The target was a utrophin-like protein from Ecdysozoa.

Target sequence, possibly a single domain: QQVDGPSATTLKYQRQKDERVDVQKKTFAKWINSQLEKVTEAPISDLFTDLQDGQKLLVLLEMLCGEKVKPERGKMRVHYLNNVNKALQILEKNNVKLVNISNNDIVDGSPKLTLGLVWSIILHWQVKDVMKDMVSVDNDNNY

Starting antibody Fv, with heavy (HC) and light (LC) chains each numbered sequentially: VH: EVQLQQSGTVLARPGTSVKMSCKASGYTFTKYRIHWVKQRPGQGLEWIGSIYPGDGKTNYKQKFKGKAKLTAVTSASTAYMEVNSLTNEDSAVYYCTRLDSYSGLDYWGQGTLVTVSA VL: DIQMTQTTSSLSASLGDRVTIGCRASQDVRMRLNWYQQKPDGAVRLLIYYLDYLQSGVPSRFSGSGSGTHFSLTISNLEQEDIGTYFCHQSLTRLQTFGSGTKLEIK

Predicted complex (target, then binder):
Amino acid sequence: QQVDGPSATTLKYQRQKDERVDVQKKTFAKWINSQLEKVTEAPISDLFTDLQDGQKLLVLLEMLCGEKVKPERGKMRVHYLNNVNKALQILEKNNVKLVNISNNDIVDGSPKLTLGLVWSIILHWQVKDVMKDMVSVDNDNNY
Amino acid sequence: EVQLQQSGTVLARPGTSVKMSCKASGYTFTKYRIHWVKQRPGQGLEWIGSIYPGDGKTNYKQKFKGKAKLTAVTSASTAYMEVNSLTNEDSAVYYCTRLDSYSGLDYWGQGTLVTVSA
Amino acid sequence: DIQMTQTTSSLSASLGDRVTIGCRASQDVRMRLNWYQQKPDGAVRLLIYYLDYLQSGVPSRFSGSGSGTHFSLTISNLEQEDIGTYFCHQSLTRLQTFGSGTKLEIK
């Protein structure tokens, strides 16, 4: 009997990594859905599949930064690529640091790169919100 | 193709309830909100409320809270609206429709006529 | 609540005309402004969504325009099949609202 499979330690590591990705996926989806609720958009349920056509990303960015965007409604890959590219361009205009993420990565549903994109969005707009709150508090205490 | 097929005409007595259905096909039922719209004879379209079948969450126009109840059965891809304590003011055509991700009501059912008469 | 106003309740025009139907919102609805056609038999269909995007299967003679709180639906080269009632609709807020409708008749 020959066994060349990964060790028990390696399999445990892969399970823990998979569990962490799943938690991040659900947490990020909840954050996106809290934004989408403001405009009565249907929530997303699977981060990696539900962002592939770029349309939810464009709605999210309209909410966060007010950009008017004309999404493509087609169901072919080229339409998805164009929509995600529009989203990436909006992010660059807003000084969101992109870590070598392409529209193909999002359309392909890459877990790592989709999480990275969404995390960059969350960090940017949550940091921006905190800074607004700090300025508002200072103004209220002007004596 | 996306279709919303509504249940047939209802003749009802005042004080009773009616439950009408909206069966969806051609798309993933749990991914889109279903909205309901009322139209009395000779009148415009009046929004009643919506339901997200994925989690059952509802929104209602204030005048319809307690009057209309929206539910969905995901295994049957069917949304329902129940209207209680019927009066003549409830005589109308009721439409179900689906909200697209850019906030358009892109597919409409054919309507359910409800007539309430003494 | 955001109120949608269509001041013209009915409009008569001739075949081939260019017709414009107006709609006003009580608050800025951004680009979440949509138009629907209701045929005389009661069938309702989406014409224009997200301010000025044409729904699939809708003739290109329909177009939307406007911004903020003032919006228009334009029908160029009016045809017999365009008889019906036209509604604007804001979908920005959870409480969705329709205009009262503009009935289009052909002379």

Every structure and effect described here came from computational prediction rather than measurement.

The first variant carried HC R33F in CDR-H1, where the arginine only grazed target Thr40. The modelled interface improved, and this variant became the current lead. Phe33 lay against target Glu41 and Ala42, while LC Leu92 gained backbone hydrogen bonding to Thr40. A flat, nonpolar ring probably covered this loop better than a flexible, charged chain.

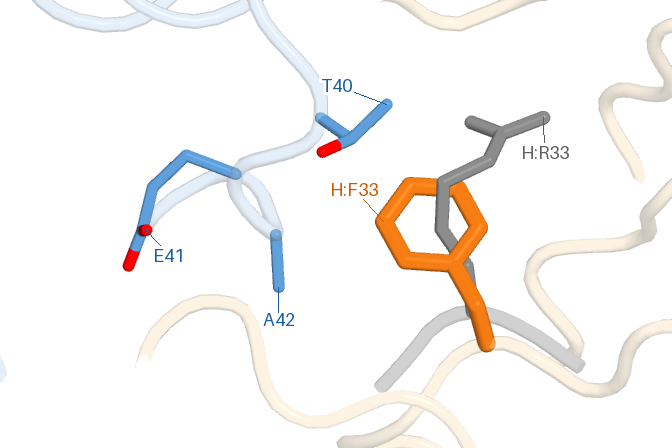
HC R33F beside target Thr40, Glu41 and Ala42, with the old side chain gray, the new one orange and target residues blue. Throughout, dashed lines are the polar contacts of just the one model drawn; the text goes by what most predictions agree on, which may be fewer bonds.

LC R32K changed a CDR-L1 arginine that formed a salt bridge with target Glu62. The modelled interface deteriorated. Lys32 hardly reached the glutamate, and although HC Tyr102 gained a hydrogen bond to Glu62, contacts with target Val39, Glu41 and Arg73 were lost. Positive charge alone seemed insufficient without arginine's reach and broad guanidinium group.

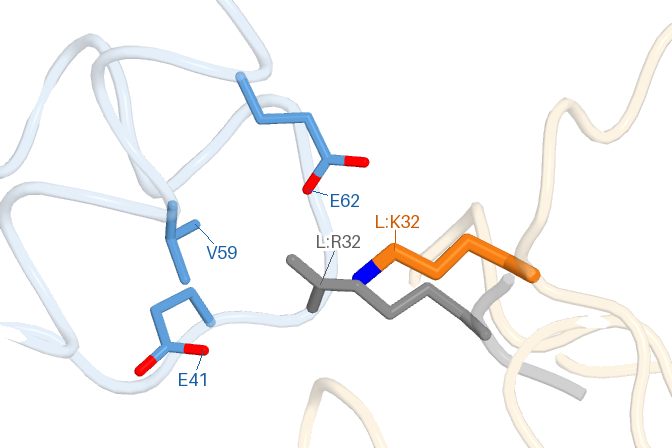
LC R32K with target Glu41, Val59 and Glu62.

In CDR-H2, HC Y52I replaced a tyrosine resting on target Ala42 and Pro43. With this edit the modelled interface deteriorated. Ile52 retained only the proline contact, and new hydrogen bonds from LC Arg94 to the same loop did not compensate. Aromatic rings stack well on proline, which may explain why an aliphatic side chain fell short.

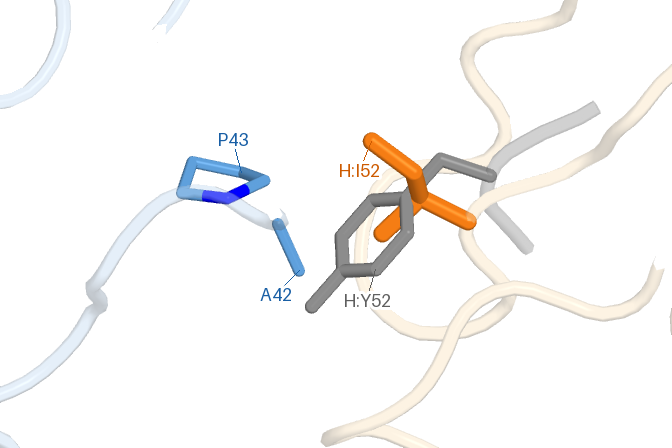
HC Y52I with target Ala42 and Pro43.

LC Y50L altered a CDR-L2 tyrosine that hydrogen-bonded to the backbone of target Val69 and packed against Lys70 and Pro71. The modelled interface held steady, and the edit was not kept. Leu50 touched only Pro71, suggesting that some nonpolar cover was enough here and the hydroxyl was dispensable.

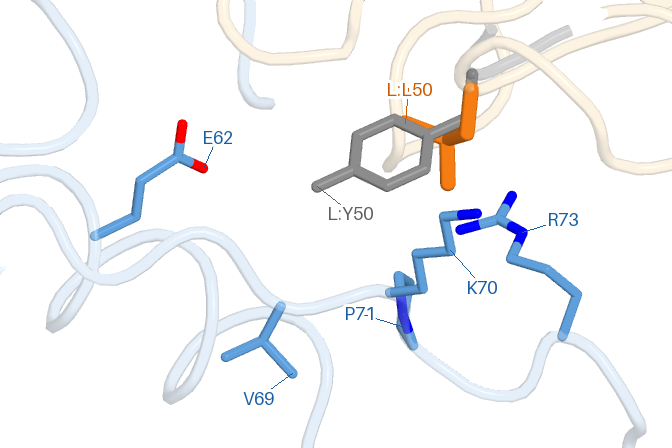
LC Y50L with target Glu62, Val69, Lys70, Pro71 and Arg73.

LC L92N followed in CDR-L3, where the leucine leaned on target Val39 and used its backbone to hydrogen-bond with Thr40. Little changed in the modelled interface, so the current lead stood. Asn92 merely brushed target Lys38 and Val39, implying that the leucine's contacts contributed only modestly.

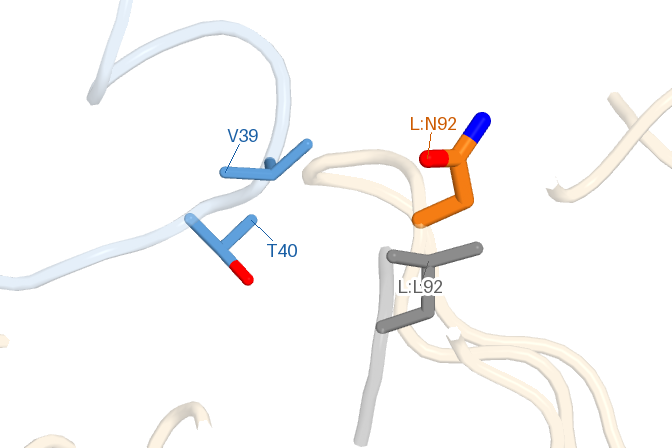
LC L92N with target Val39 and Thr40.

HC L99N put a polar amide in place of a CDR-H3 leucine that packed against target Thr40. The modelled interface stayed about level, and leucine was retained. Asn99 scarcely met the threonine, and neighbouring contacts with target Val39, Glu41 and Arg73 lapsed. Close packing at this position appeared unnecessary.

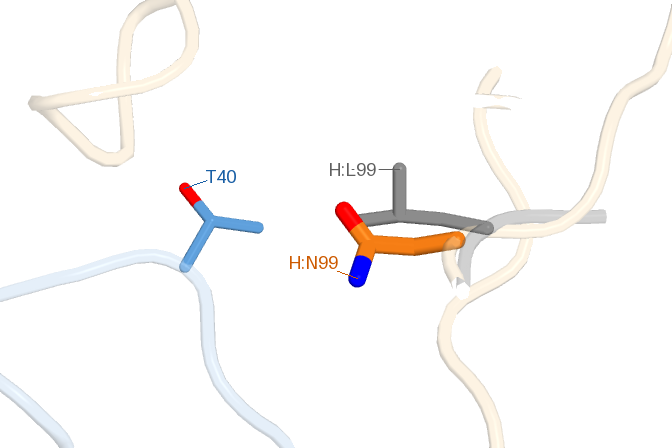
HC L99N with target Thr40.

LC R32E reversed the charge of the arginine paired with target Glu62. The modelled interface deteriorated sharply. No reliable binding arrangement emerged, so the new contacts could not be described. A carboxylate would both remove the salt bridge and face target Glu62 and Glu41, making repulsion a likely cause.

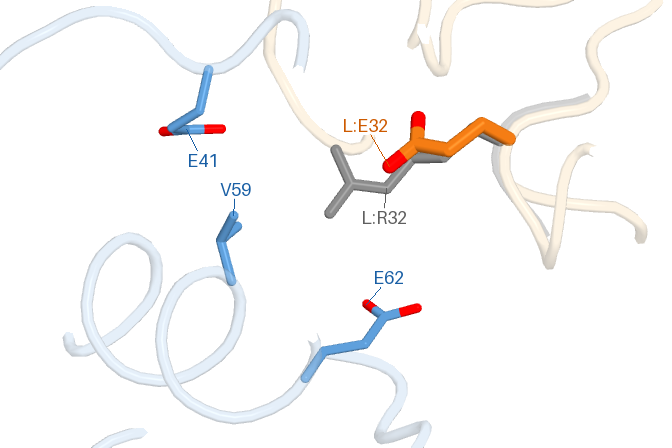
LC R32E with target Glu41, Val59 and Glu62.

HC S101T added a methyl group to a CDR-H3 serine that touched and hydrogen-bonded to target Glu41. This left the modelled interface much as it was, and the edit was set aside. Thr101 instead packed against target Gln55 and hydrogen-bonded to Lys56, apparently exchanging one polar partner for another of similar value.

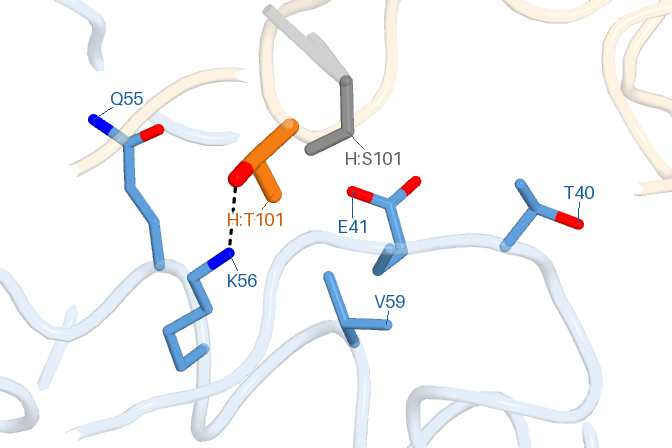
HC S101T with target Glu41, Gln55 and Lys56.

In the framework, LC Y49N replaced a tyrosine lying against target Arg73. The modelled interface was essentially unchanged, and the current lead kept its tyrosine. Asn49 made no consistent contact with the target. Although an aromatic ring can pair favorably with arginine, this pairing seemed to matter little.

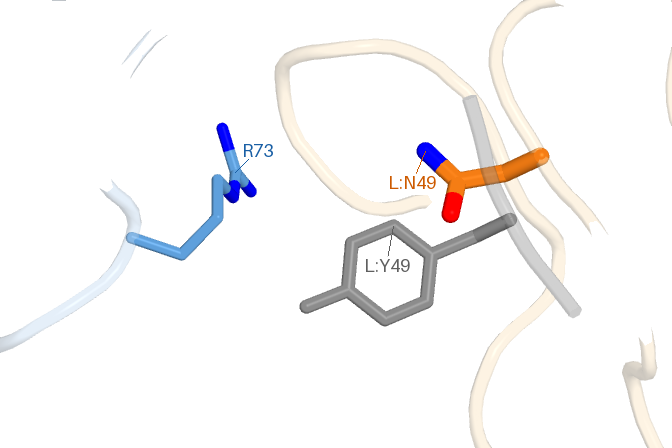
LC Y49N with target Arg73.

HC Y52L returned to the tyrosine covering target Ala42 and Pro43. The modelled interface deteriorated. Leu52 still touched both residues, but LC Leu92 lost its backbone hydrogen bonding to target Thr40. Taken with the isoleucine variant, this suggested that nonpolar contact alone was inadequate and that the ring's shape helped seat the loop.

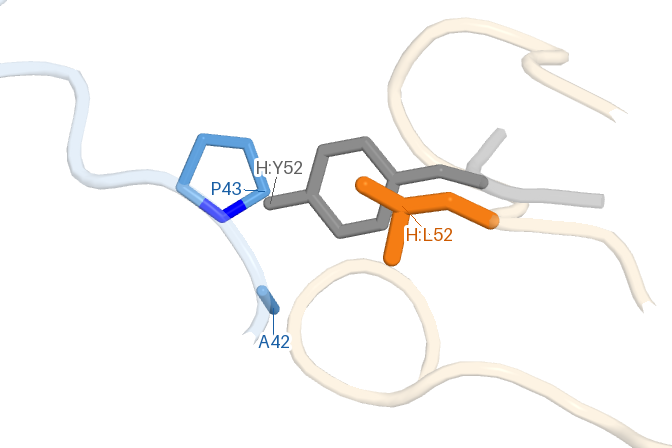
HC Y52L with target Ala42 and Pro43.

HC Y102Q changed a CDR-H3 tyrosine that spanned target Gln55, Val59, Pro71 and Arg73. The modelled interface neither improved nor deteriorated appreciably, and tyrosine stayed. Gln102 kept the Gln55 and Pro71 contacts and hydrogen-bonded to Glu41, while LC Arg30 gained a salt bridge with target Glu62. These polar gains may have offset the lost packing.

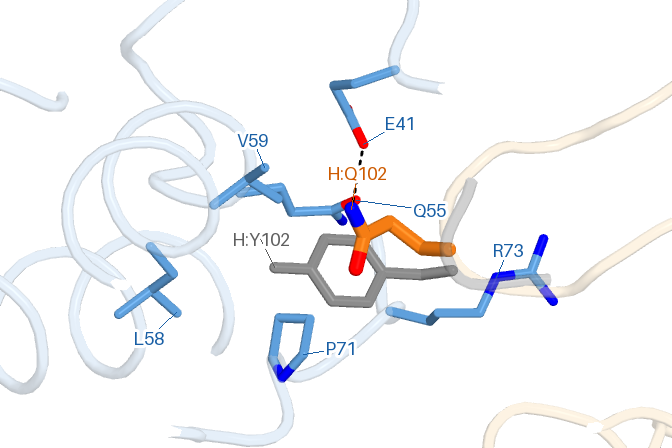
HC Y102Q with target Glu41, Gln55, Val59, Pro71 and Arg73.

LC L92F enlarged the leucine that contacted target Val39 and Thr40. It made no real difference to the modelled interface and was not carried forward. Phe92 still packed against Val39, without the backbone bonding to Thr40. Since asparagine had also been tolerated, this position seemed fairly indifferent to size and polarity.

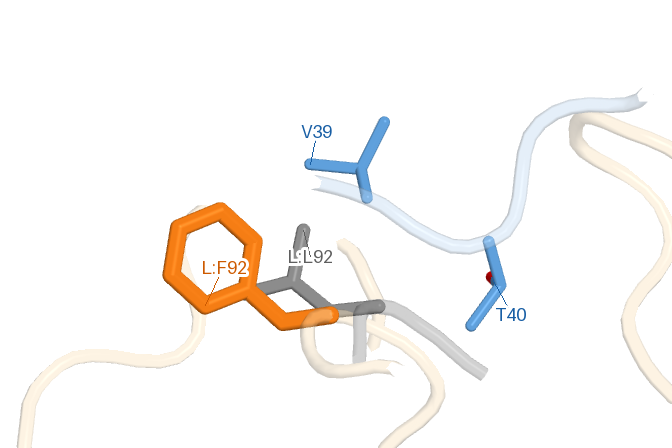
LC L92F with target Val39 and Thr40.

LC M31G removed a CDR-L1 side chain that rested on target Lys68 and Lys70. The modelled interface improved greatly, and this variant, which retained HC R33F, became the current lead. Gly31 made no lasting target contact, but CDR-H3 found new hydrogen bonds. The HC Ser101 backbone engaged target Arg73, while HC Tyr102 bonded through its backbone to Glu41 and through its side chain to the Val69 backbone. Some earlier contacts with Thr40, Glu41 and Arg73 disappeared. Removing the methionine's bulk, or making CDR-L1 more flexible, may have let the antibody settle into a better fit.

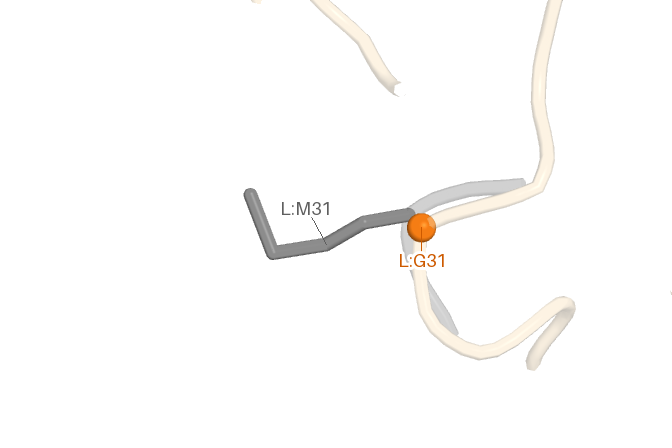
LC M31G, with the old binder laid onto the new pose and no target residue close enough to be drawn.

On this background, LC R94Y replaced a CDR-L3 arginine that only skimmed target Thr40. The modelled interface remained about the same, and the edit was dropped. Tyr94 packed against the threonine, but the closer contact apparently added little.

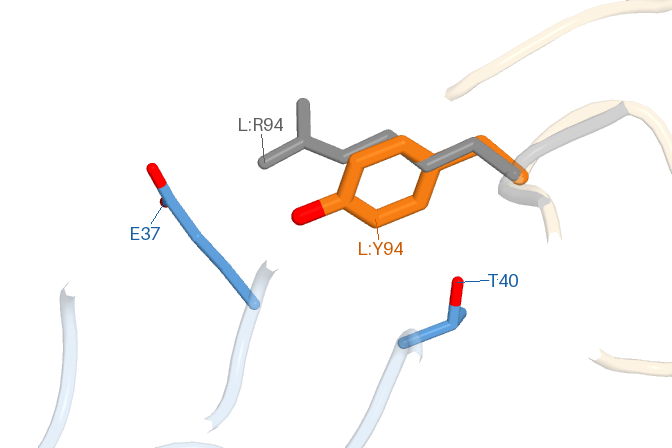
LC R94Y with target Glu37 and Thr40.

HC L99F enlarged a leucine that, in the current lead, made only glancing contact with target Thr40. Here the modelled interface deteriorated. Phe99 packed against Thr40, but HC Ser101 and Tyr102 lost their backbone bonds to target Arg73 and Glu41, respectively, and HC Asp100 came close to the like-charged Glu41. The ring probably displaced CDR-H3, at a cost that new hydrogen bonds elsewhere did not repay.

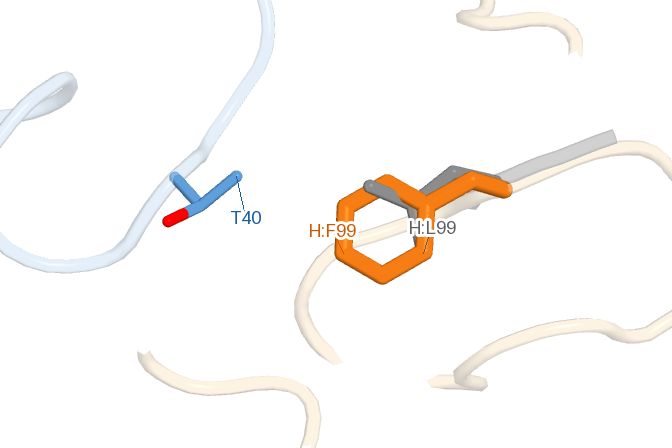
HC L99F with target Thr40.

LC T93I changed a CDR-L3 threonine at the fringe of target Thr40. The modelled interface deteriorated, leaving the current lead in place. Ile93 made only faint contact with target Lys38, Val39 and Thr40. Neighbouring residues engaged Thr40 more closely, but HC Tyr102 lost its hydrogen bonds to target Glu41 and Val69. The larger, nonpolar side chain may have shifted the fit toward Thr40 at the expense of CDR-H3.

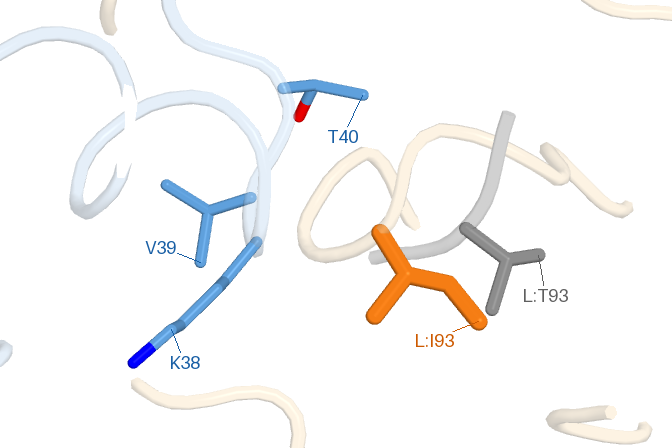
LC T93I with target Lys38, Val39 and Thr40.

The best design overall combined HC R33F and LC M31G. Its modelled interface was greatly improved over the start and was predicted with confidence.

Final sequences: VH: EVQLQQSGTVLARPGTSVKMSCKASGYTFTKYFIHWVKQRPGQGLEWIGSIYPGDGKTNYKQKFKGKAKLTAVTSASTAYMEVNSLTNEDSAVYYCTRLDSYSGLDYWGQGTLVTVSA VL: DIQMTQTTSSLSASLGDRVTIGCRASQDVRGRLNWYQQKPDGAVRLLIYYLDYLQSGVPSRFSGSGSGTHFSLTISNLEQEDIGTYFCHQSLTRLQTFGSGTKLEIK

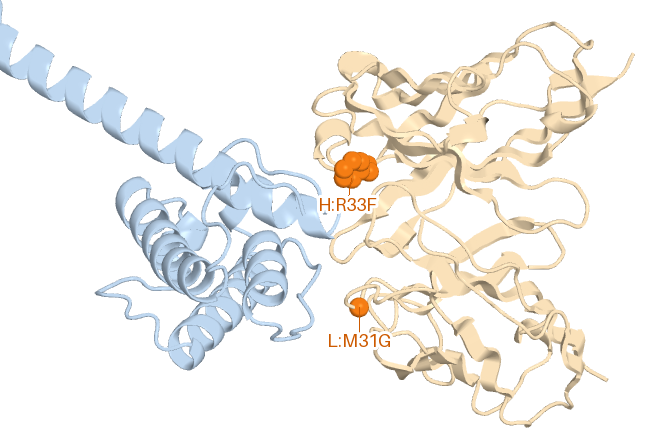
The whole final complex, with the target pale blue, the binder pale orange and side chains that differ from the start shown as orange spheres.

For this target, the predictions favored arginine at LC position 32, paired with Glu62 on a target helix, and aromatic rings at HC positions 33 and 52, covering the loop at target Ala42 and Pro43. They also favored glycine over methionine at LC position 31, which accompanied a hydrogen-bond network from HC Ser101 and Tyr102 to target Glu41, Val69 and Arg73. Salt bridges from HC Lys31 to target Asp50, HC Asp100 to Arg73 and LC Asp52 to Lys68 completed the charge matching, although no edit tested them.

The substitutions tried at LC positions 49, 50, 92 and 94 and HC positions 101 and 102 were tolerated without gain, though all except the one at 94 preceded the glycine edit. The predictions argued against lysine and especially glutamate at LC position 32, branched aliphatic side chains at HC position 52, and added bulk near target Thr40 at HC position 99 or LC position 93. Extra contact with that threonine appeared less valuable than keeping CDR-H3's hydrogen bonds intact.